The target was the Activator of Hsp90 ATPase-like protein from Micromonosporaceae.

Target sequence: MTSRGYEDSALPPIVRELVVPIGPTEAFDLFTAKIADWWPRGFTAGGDDLVAVVLEPRVGGRLYERERDGSEHGWGEVGIWEFAERVALSWTHALRTPGATLVDVSFGPDGSATDVRLEHSGWHADQTADHARFADDGGWTAVLEAYRAKAAG

Starting nanobody, numbered sequentially along the chain: EVQLVESGGGLVQPGGSLRLSCAASGFKFSLSIFSWVRQAPGKGLEWIGRINQMEFEKYNPSLKSLVTISRDNSKNTLYLQMNSLRAEDTATYYCARPKDDDYGSSSEINEEGFYWGQGTTVTVSS

Predicted structure:
Amino acid sequence: MTSRGYEDSALPPIVRELVVPIGPTEAFDLFTAKIADWWPRGFTAGGDDLVAVVLEPRVGGRLYERERDGSEHGWGEVGIWEFAERVALSWTHALRTPGATLVDVSFGPDGSATDVRLEHSGWHADQTADHARFADDGGWTAVLEAYRAKAAG
Amino acid sequence: EVQLVESGGGLVQPGGSLRLSCAASGFKFSLSIFSWVRQAPGKGLEWIGRINQMEFEKYNPSLKSLVTISRDNSKNTLYLQMNSLRAEDTATYYCARPKDDDYGSSSEINEEGFYWGQGTTVTVSS
């Protein structure tokens, strides 16, 4: 246990890994440009009113949803954009306790497939309930199963 | 099998507050969307609101200022907080979940497309 920097042990990063049967460029594109094709509606603010989920493909780009009345709800902002390899975002979506976190997604070749790793970190100490919700089988596991199912075709 | 059991109903005075609970079992609670619905004596079903898997809420506009829906995934429990209660809020209150786990919920009630609890009765009377 080191000094104050070990605060990460109080709310540890949430890590999910999966292998998808498409190459890294296609896996990256599906996760980013085509996010609206697979992101579950029950994991949005809009639900039945949702008309778009948009990830702008650049550092400083927004990830957000748009509803039929034109309102937008921001989910995060791109901090790292490495085509076909990695996207990382500051993340505020579905956090009931304010405070941006970090979602970091990497795409590694695995033969003709891709090893996709998502890490959700930077949790604030008072975000225990938010952390539990994302760590639950109904959190990232459920969201990423939708991604895997779409990738498998 | 799927079970939804409401509790917390009873007699309350006008202007009072009450919190209802819905205990759920027989399915993965964290994957489900839940609705609260009520039925006043001799009336049809009235949708109150819903809460999705990420705790985003939508409400019947006519009830929006009086109610708050919440959930506790660690306890498999859904809640309805009601404030400033009036005689017209006298009703049987139900929790419900859609049978189709992938379906985005709407403001419309679908009796055959939902699992329903048995209800808990709230009476607002001085």
């Amino acid at each position: 246990m080191t000094s104050r920097g070990y605060e990460d042990s109080a709310l540890p990063p949430i890590v999910r890994e999966l292998v998808v049967p498409i190459g890294p460029t296609e896996a990256f594109d599906l996760f980013t440009a085509k996010i609206a094709d697979w992101w579950p509606r029950g994991f949005t603010a809009g639900g039945d009113d949702l008309v778009a989920v948009v990830l702008e493909p650049r550092v400083g780009g927004r990830l957000y949803e748009r509803e039929r009345d034109g309102s937008e709800h921001g989910w995060g902002e791109v901090g790292i954009w490495e085509f076909a390899e990695r996207v990382a975002l500051s993340w505020t979506h579905a956090l009931r306790t304010p405070g941006a976190t970090l979602v970091d997604v990497s795409f590694g070749p695995d033969g003709s497939a891709t090893d996709v790793r998502l890490e959700h970190s930077g949790w604030h100490a008072d975000q225990t309930a938010d952390h539990a919700r994302f760590a639950d089988d109904g959190g990232w596991t459920a969201v990423l199963e939708a991604y895997r199912a779409k990738a498998a075709g | 099998e799927v079970q939804l059991v409401e509790s917390g109903g009873g007699l309350v005075q006008p202007g009072g507050s009450l919190r209802l609970s819905c205990a759920a079992s027989g399915f993965k609670f964290s994957l489900s969307i839940f609705s609260w619905v009520r039925q006043a004596p001799g009336k049809g079903l009235e949708w109150i609101g819903r809460i999705n898997q990420m705790e985003f809420e939508k409400y019947n506009p006519s009830l929006k200022s009086l109610v708050t829906i919440s959930r506790d995934n660690s306890k498999n429990t859904l809640y309805l907080q009601m404030n400033s209660l009036r005689a017209e809020d006298t009703a049987t209150y139900y929790c419900a979940r859609p049978k189709d786990d992938d379906y985005g919920s709407s403001s419309e009630i679908n009796e055959e497309g939902f699992y329903w609890g048995q209800g808990t009765t709230v009476t607002v009377s001085s």

All structures and outcomes here were computed predictions, and none was confirmed by experiment.

The first variant, N52G with E57R in the binder's CDR2, ranked far worse than the starting design. N52 had hydrogen-bonded to the target backbone at G42 and T44, and E57 had formed a salt bridge with target R96. The variant could not be placed reliably, perhaps because glycine had no side chain for those bonds and arginine faced a like charge.

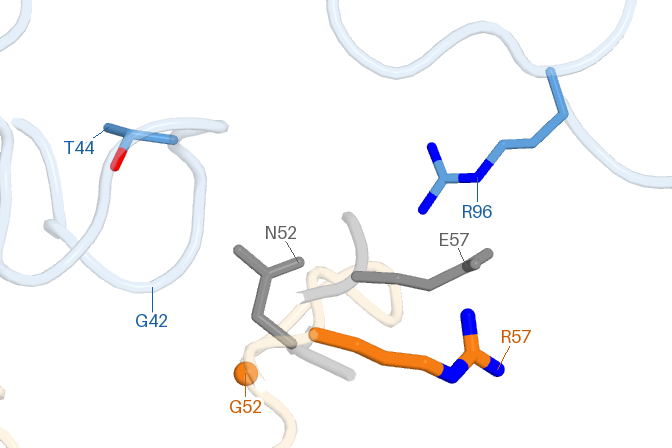
N52G and E57R near target G42, T44 and R96, with old side chains in gray, new ones in orange and target residues in blue. Each close-up shows one of several predicted models, with close polar atoms joined by dashes; the discussion ignores those that don't recur across predictions.

K28H with E55Q scored far below the start. Binder K28, in CDR1, had paired with target D137, and E55, in CDR2, with target R96 and R133. No dependable pose emerged, but both swaps brought in largely neutral side chains, which probably cost those salt bridges.

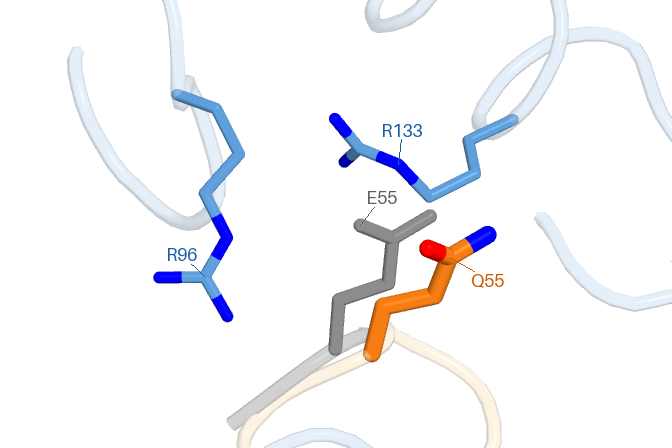
E55Q beside target R96 and R133.

With S30G and E55R, predicted binding was much weaker. Binder S30, in CDR1, had hydrogen-bonded to target D136 and the G138 backbone. The new pose was uncertain, though removing that hydroxyl and setting a positive charge beside target R96 and R133 were both plausible causes.

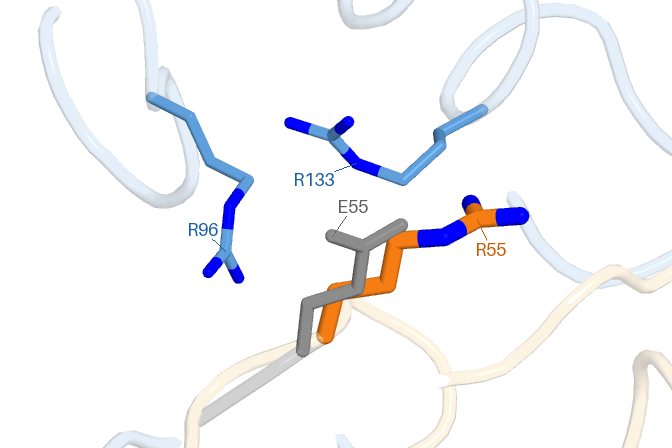
E55R with target R96 and R133.

The combination of S30T, L31R and N52D ranked worse, leaving the start as the current lead. T30 kept the bond to target D136. L31 had rested against target G138, whereas R31 reached A142 and formed salt bridges with D137 and E145. Binder D52 still touched target G42 but lost the backbone hydrogen bonds, and E55 lost its packing against target R96. Aspartate lacks asparagine's amide donor, a loss that may have outweighed the new ion pairs.

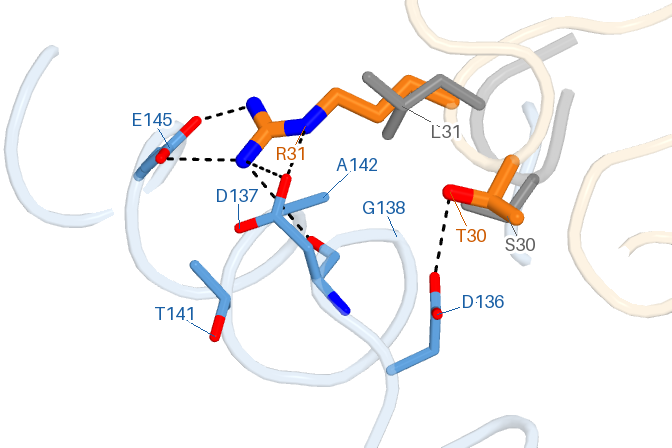
L31R and S30T among target D136, D137, G138, A142 and E145.

M54W and F56Y, both in CDR2, were together predicted to boost binding, and this variant became the current lead. M54 had contacted target F43, A94 and F134. The larger tryptophan kept these, added W39, H93, R133, G139 and V143, and hydrogen-bonded to the G138 backbone. Y56 retained the ring contacts with target T44, A45, H93 and A94 while adding hydrogen bonds to H93 and the A94 backbone. Binder L31 lost its packing against target G138. Better filling of a largely hydrophobic pocket and the added bonds probably explained the gain, although the swaps were not separated.

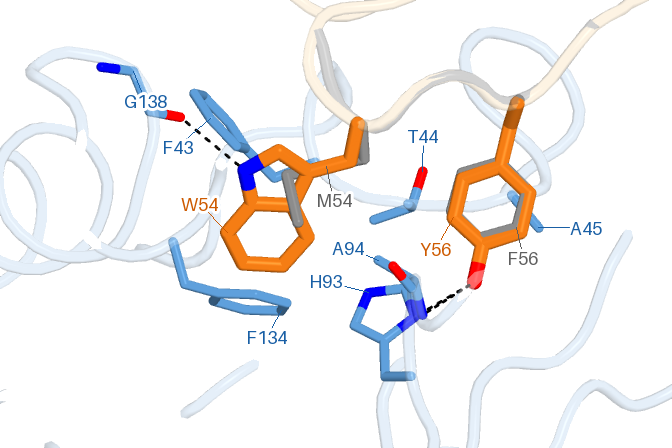
M54W and F56Y with target F43, T44, A45, H93, A94, F134 and G138.

A variant carrying W54S and S106K scored below the current lead. Serine only grazed the pocket that tryptophan had filled, and in CDR3, K106 lacked the bond from the S106 backbone to target D48. Binder K28 also lost its salt bridge, though L31 regained its contact. The emptied pocket seemed the likeliest cost.

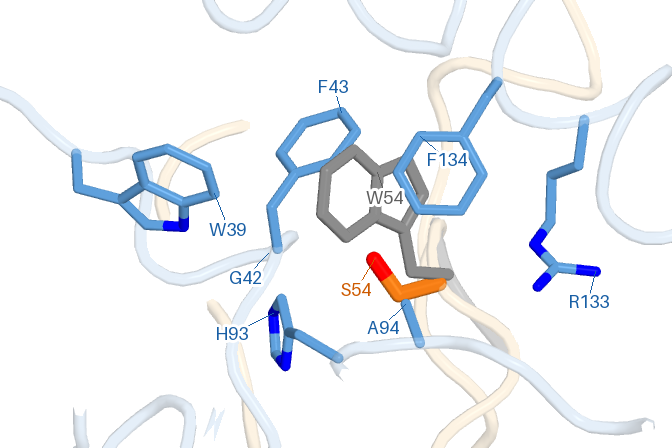
W54S amid target W39, F43, H93, A94, R133 and F134.

Q53M in CDR2 with S107E in CDR3 ranked better, and both swaps were carried forward. Methionine lay against target G42 and F43 as glutamine had, perhaps suiting the aromatic ring better. S107 had scarcely reached target D48, whereas E107 settled against G47 and D48 and bonded to D48 through its own backbone, despite the like charges. Binder Y103 gained contact with target A142, and S106 traded its backbone bond to target D48 for a side-chain one.

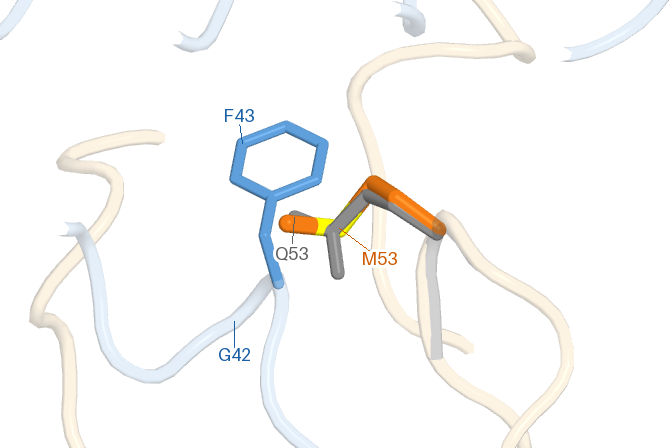
Q53M against target G42 and F43.

Predicted binding was essentially unchanged by Y103D and G113K in CDR3, which were not kept. Y103 had touched target P40, F43 and A142 and shared a backbone hydrogen bond with G42, while D103 met target G47 instead. Binder position 113 made no lasting target contact in either form. Elsewhere, binder K58 gained a hydrogen bond to the target while S30 and R50 lost theirs. The contacts did not explain why so much change mattered so little.

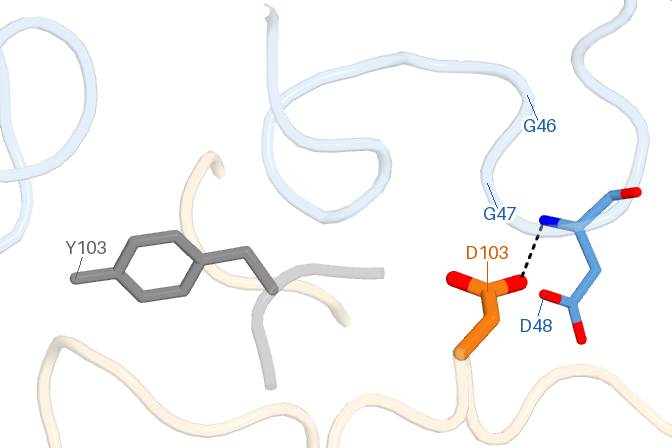
Y103D near target G46, G47 and D48, with the old binder superimposed on the new pose.

S105N with S106T ranked level with the current lead, which stayed in place. Binder position 105 only brushed target D48 either way, and T106 leaned on that residue where serine had hydrogen-bonded. The bonds from binder S30 to target D136 and from binder R50 to target A45 again disappeared, suggesting that they contributed little.

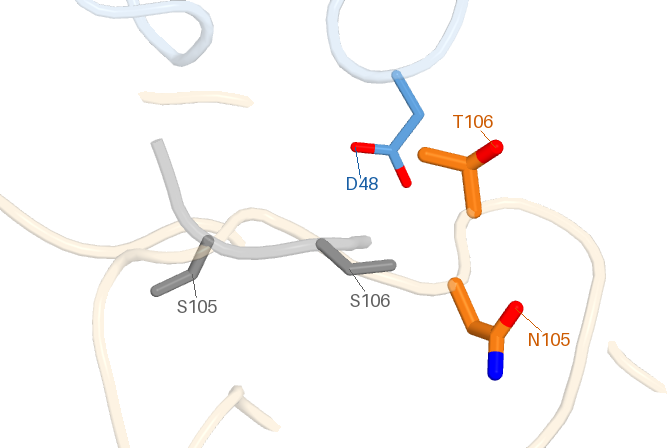
S106T and S105N beside target D48, with the old binder overlaid on the new pose.

Together, S30V, S105L and S106G scored above the current lead and were adopted. V30 exchanged the hydrogen bond to target D136 for packing along D136, D137 and G138. L105 reached target R41, G47 and D48, where serine had made little contact. G106 let go of target D48, but binder E107 and K58 gained bonds to the target backbone at D48 and G46, respectively. Added packing may have been worth more than the serine bonds.

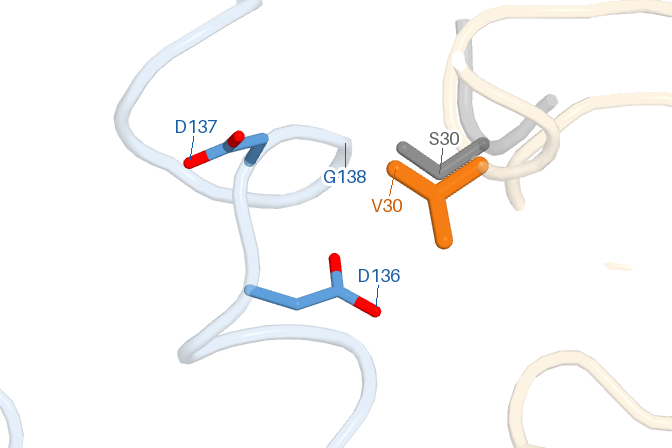
S30V alongside target D136, D137 and G138.

N52D with E55D was predicted to diminish binding sharply. In the current lead, N52 bonded to the target's G42 and T44 backbone, and E55 paired with target R133. The variant had no trustworthy pose. Since an earlier variant with D52 had stayed docked, shortening E55 may have compounded the loss of the amide.

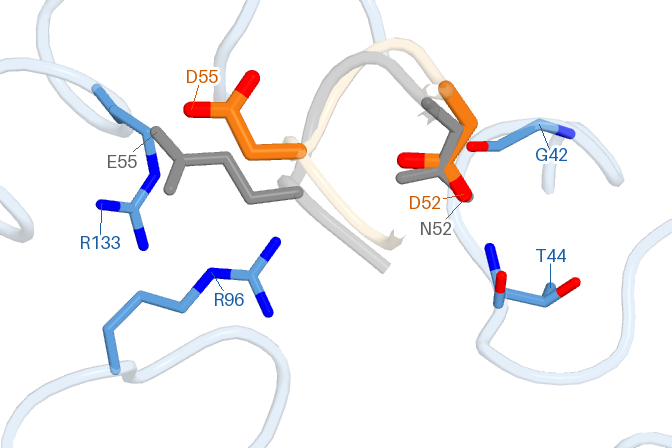
E55D and N52D with target G42, T44, R96 and R133.

The reversions V30S, W54M and Y56F ranked worse. S30 recovered its bond to target D136, but M54 contacted only target F43, A94 and F134. F56 lacked the tyrosine's hydrogen bonds, which in the current lead reached target H73 as well as H93 and A94. These losses supported the inference that the aromatic pair fitted this site better.

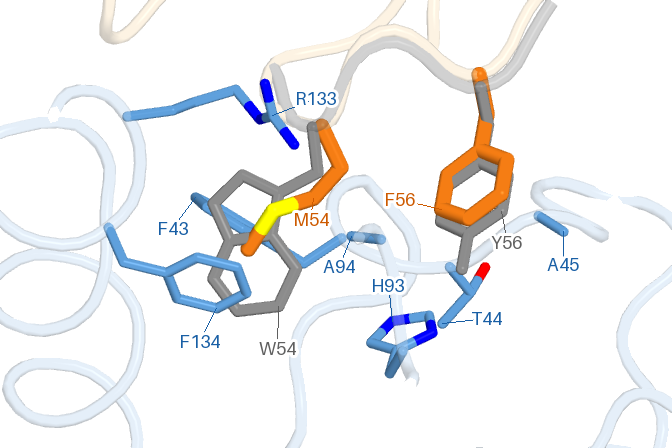
W54M and Y56F among target F43, T44, A45, H93, A94, R133 and F134.

Predicted binding was far weaker with V30W and K58I. Binder K58, in CDR2, had bonded to the target's G46 backbone and formed a salt bridge with D49, neither of which an isoleucine side chain could do. Tryptophan may also have been too bulky for valine's place along target D136 to G138, but the pose was too uncertain to tell.

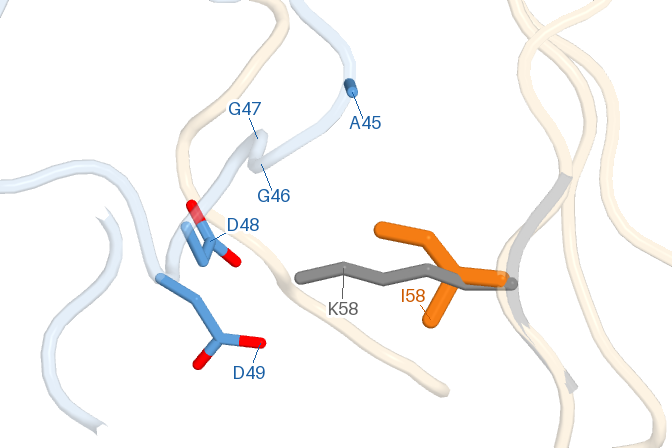
K58I near target G46, G47, D48 and D49, with the variant superimposed on the earlier design's pose.

The variant combining L31F, I33H and E55D scored far below the current lead. In CDR1, F31 pressed more closely than leucine against target D137, G138 and A142, while H33 lost isoleucine's faint contact with target G42. D55 kept the salt bridge to target R133 but no longer lay against it. Binder N52 and E107 also lost contacts as L105 and G106 gained others. Charge alone may not have sufficed at position 55, though the CDR1 swaps could also have been responsible.

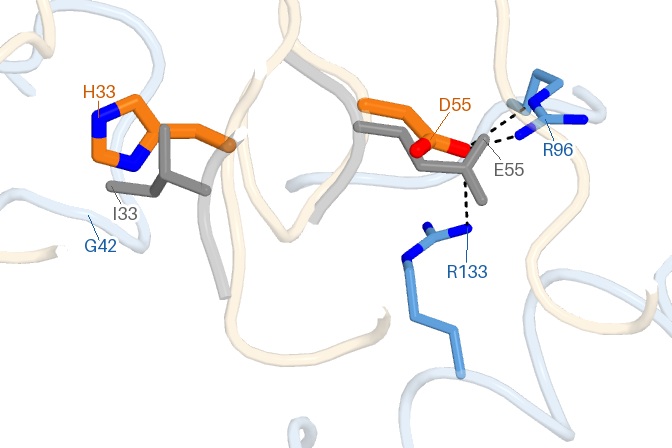
E55D and I33H with target G42, R96 and R133.

W54M and Y56F, this time with V30 retained, ranked far worse. Methionine again left much of the pocket untouched, and phenylalanine gave up the bonds to target H73, H93 and A94. This isolated the pair, though neither member alone. The contacts did not explain why the drop was larger than when V30S was included.

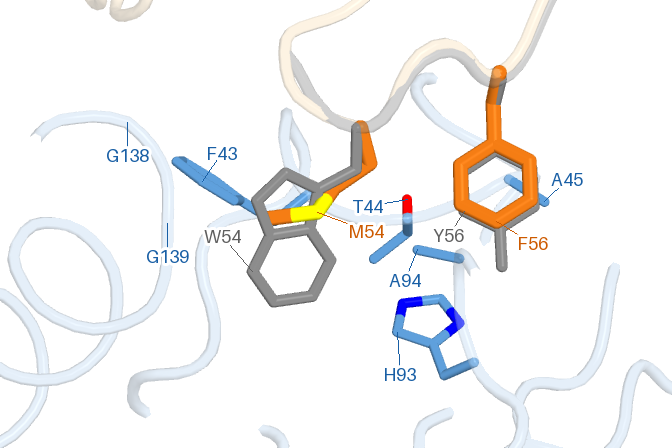
W54M and Y56F beside target F43, T44, A45, H93, A94, G138 and G139.

K28T with N52E was predicted to diminish binding greatly, and no reliable pose was found. Threonine could not replace the salt bridge from binder K28 to target D137. Glutamate, longer than asparagine and without its donor, probably fitted poorly against the target backbone at G42 and T44.

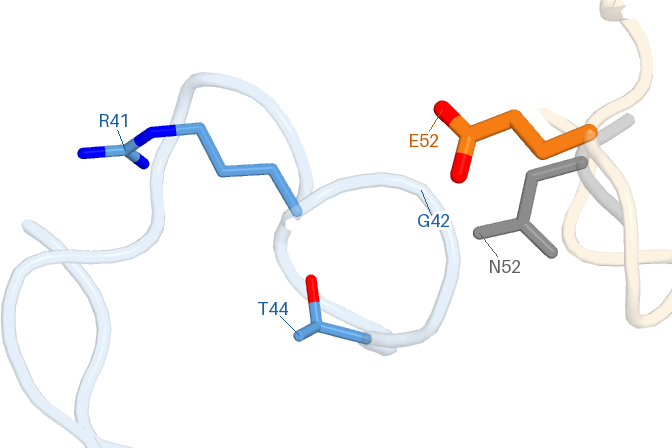
N52E next to target R41, G42 and T44.

The best design overall carried S30V, Q53M, M54W, F56Y, S105L, S106G and S107E. It ranked far better than the start and had a confidently predicted interface.

Final sequence: EVQLVESGGGLVQPGGSLRLSCAASGFKFVLSIFSWVRQAPGKGLEWIGRINMWEYEKYNPSLKSLVTISRDNSKNTLYLQMNSLRAEDTATYYCARPKDDDYGLGEEINEEGFYWGQGTTVTVSS

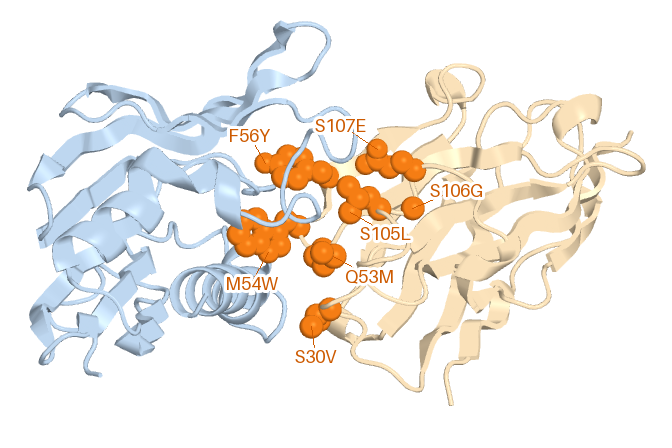
The final complex, with the target in pale blue, the binder in pale orange and side chains that differ from the start as orange spheres.

Against this target, the predictions favored an interface carried by CDR2. At its center were a tryptophan at binder position 54, filling the pocket around target W39, F43 and F134, and a tyrosine at 56, hydrogen-bonding to target H73, H93 and A94. Around them, the better designs kept an asparagine at 52 for the target's G42 and T44 backbone, a glutamate at 55 for target R133, and lysines at 28 and 58 for target D137 and D49. Nonpolar side chains at binder positions 30, 53 and 105, glycine at 106 and glutamate at 107 were favored in combination, while 103 and 113 tolerated change. The predictions argued against shrinking residue 54 or undoing the aromatic pair, replacing N52 with glycine or an acid, neutralizing, reversing or shortening E55, and removing either lysine, although each of these individual swaps was tested only alongside others.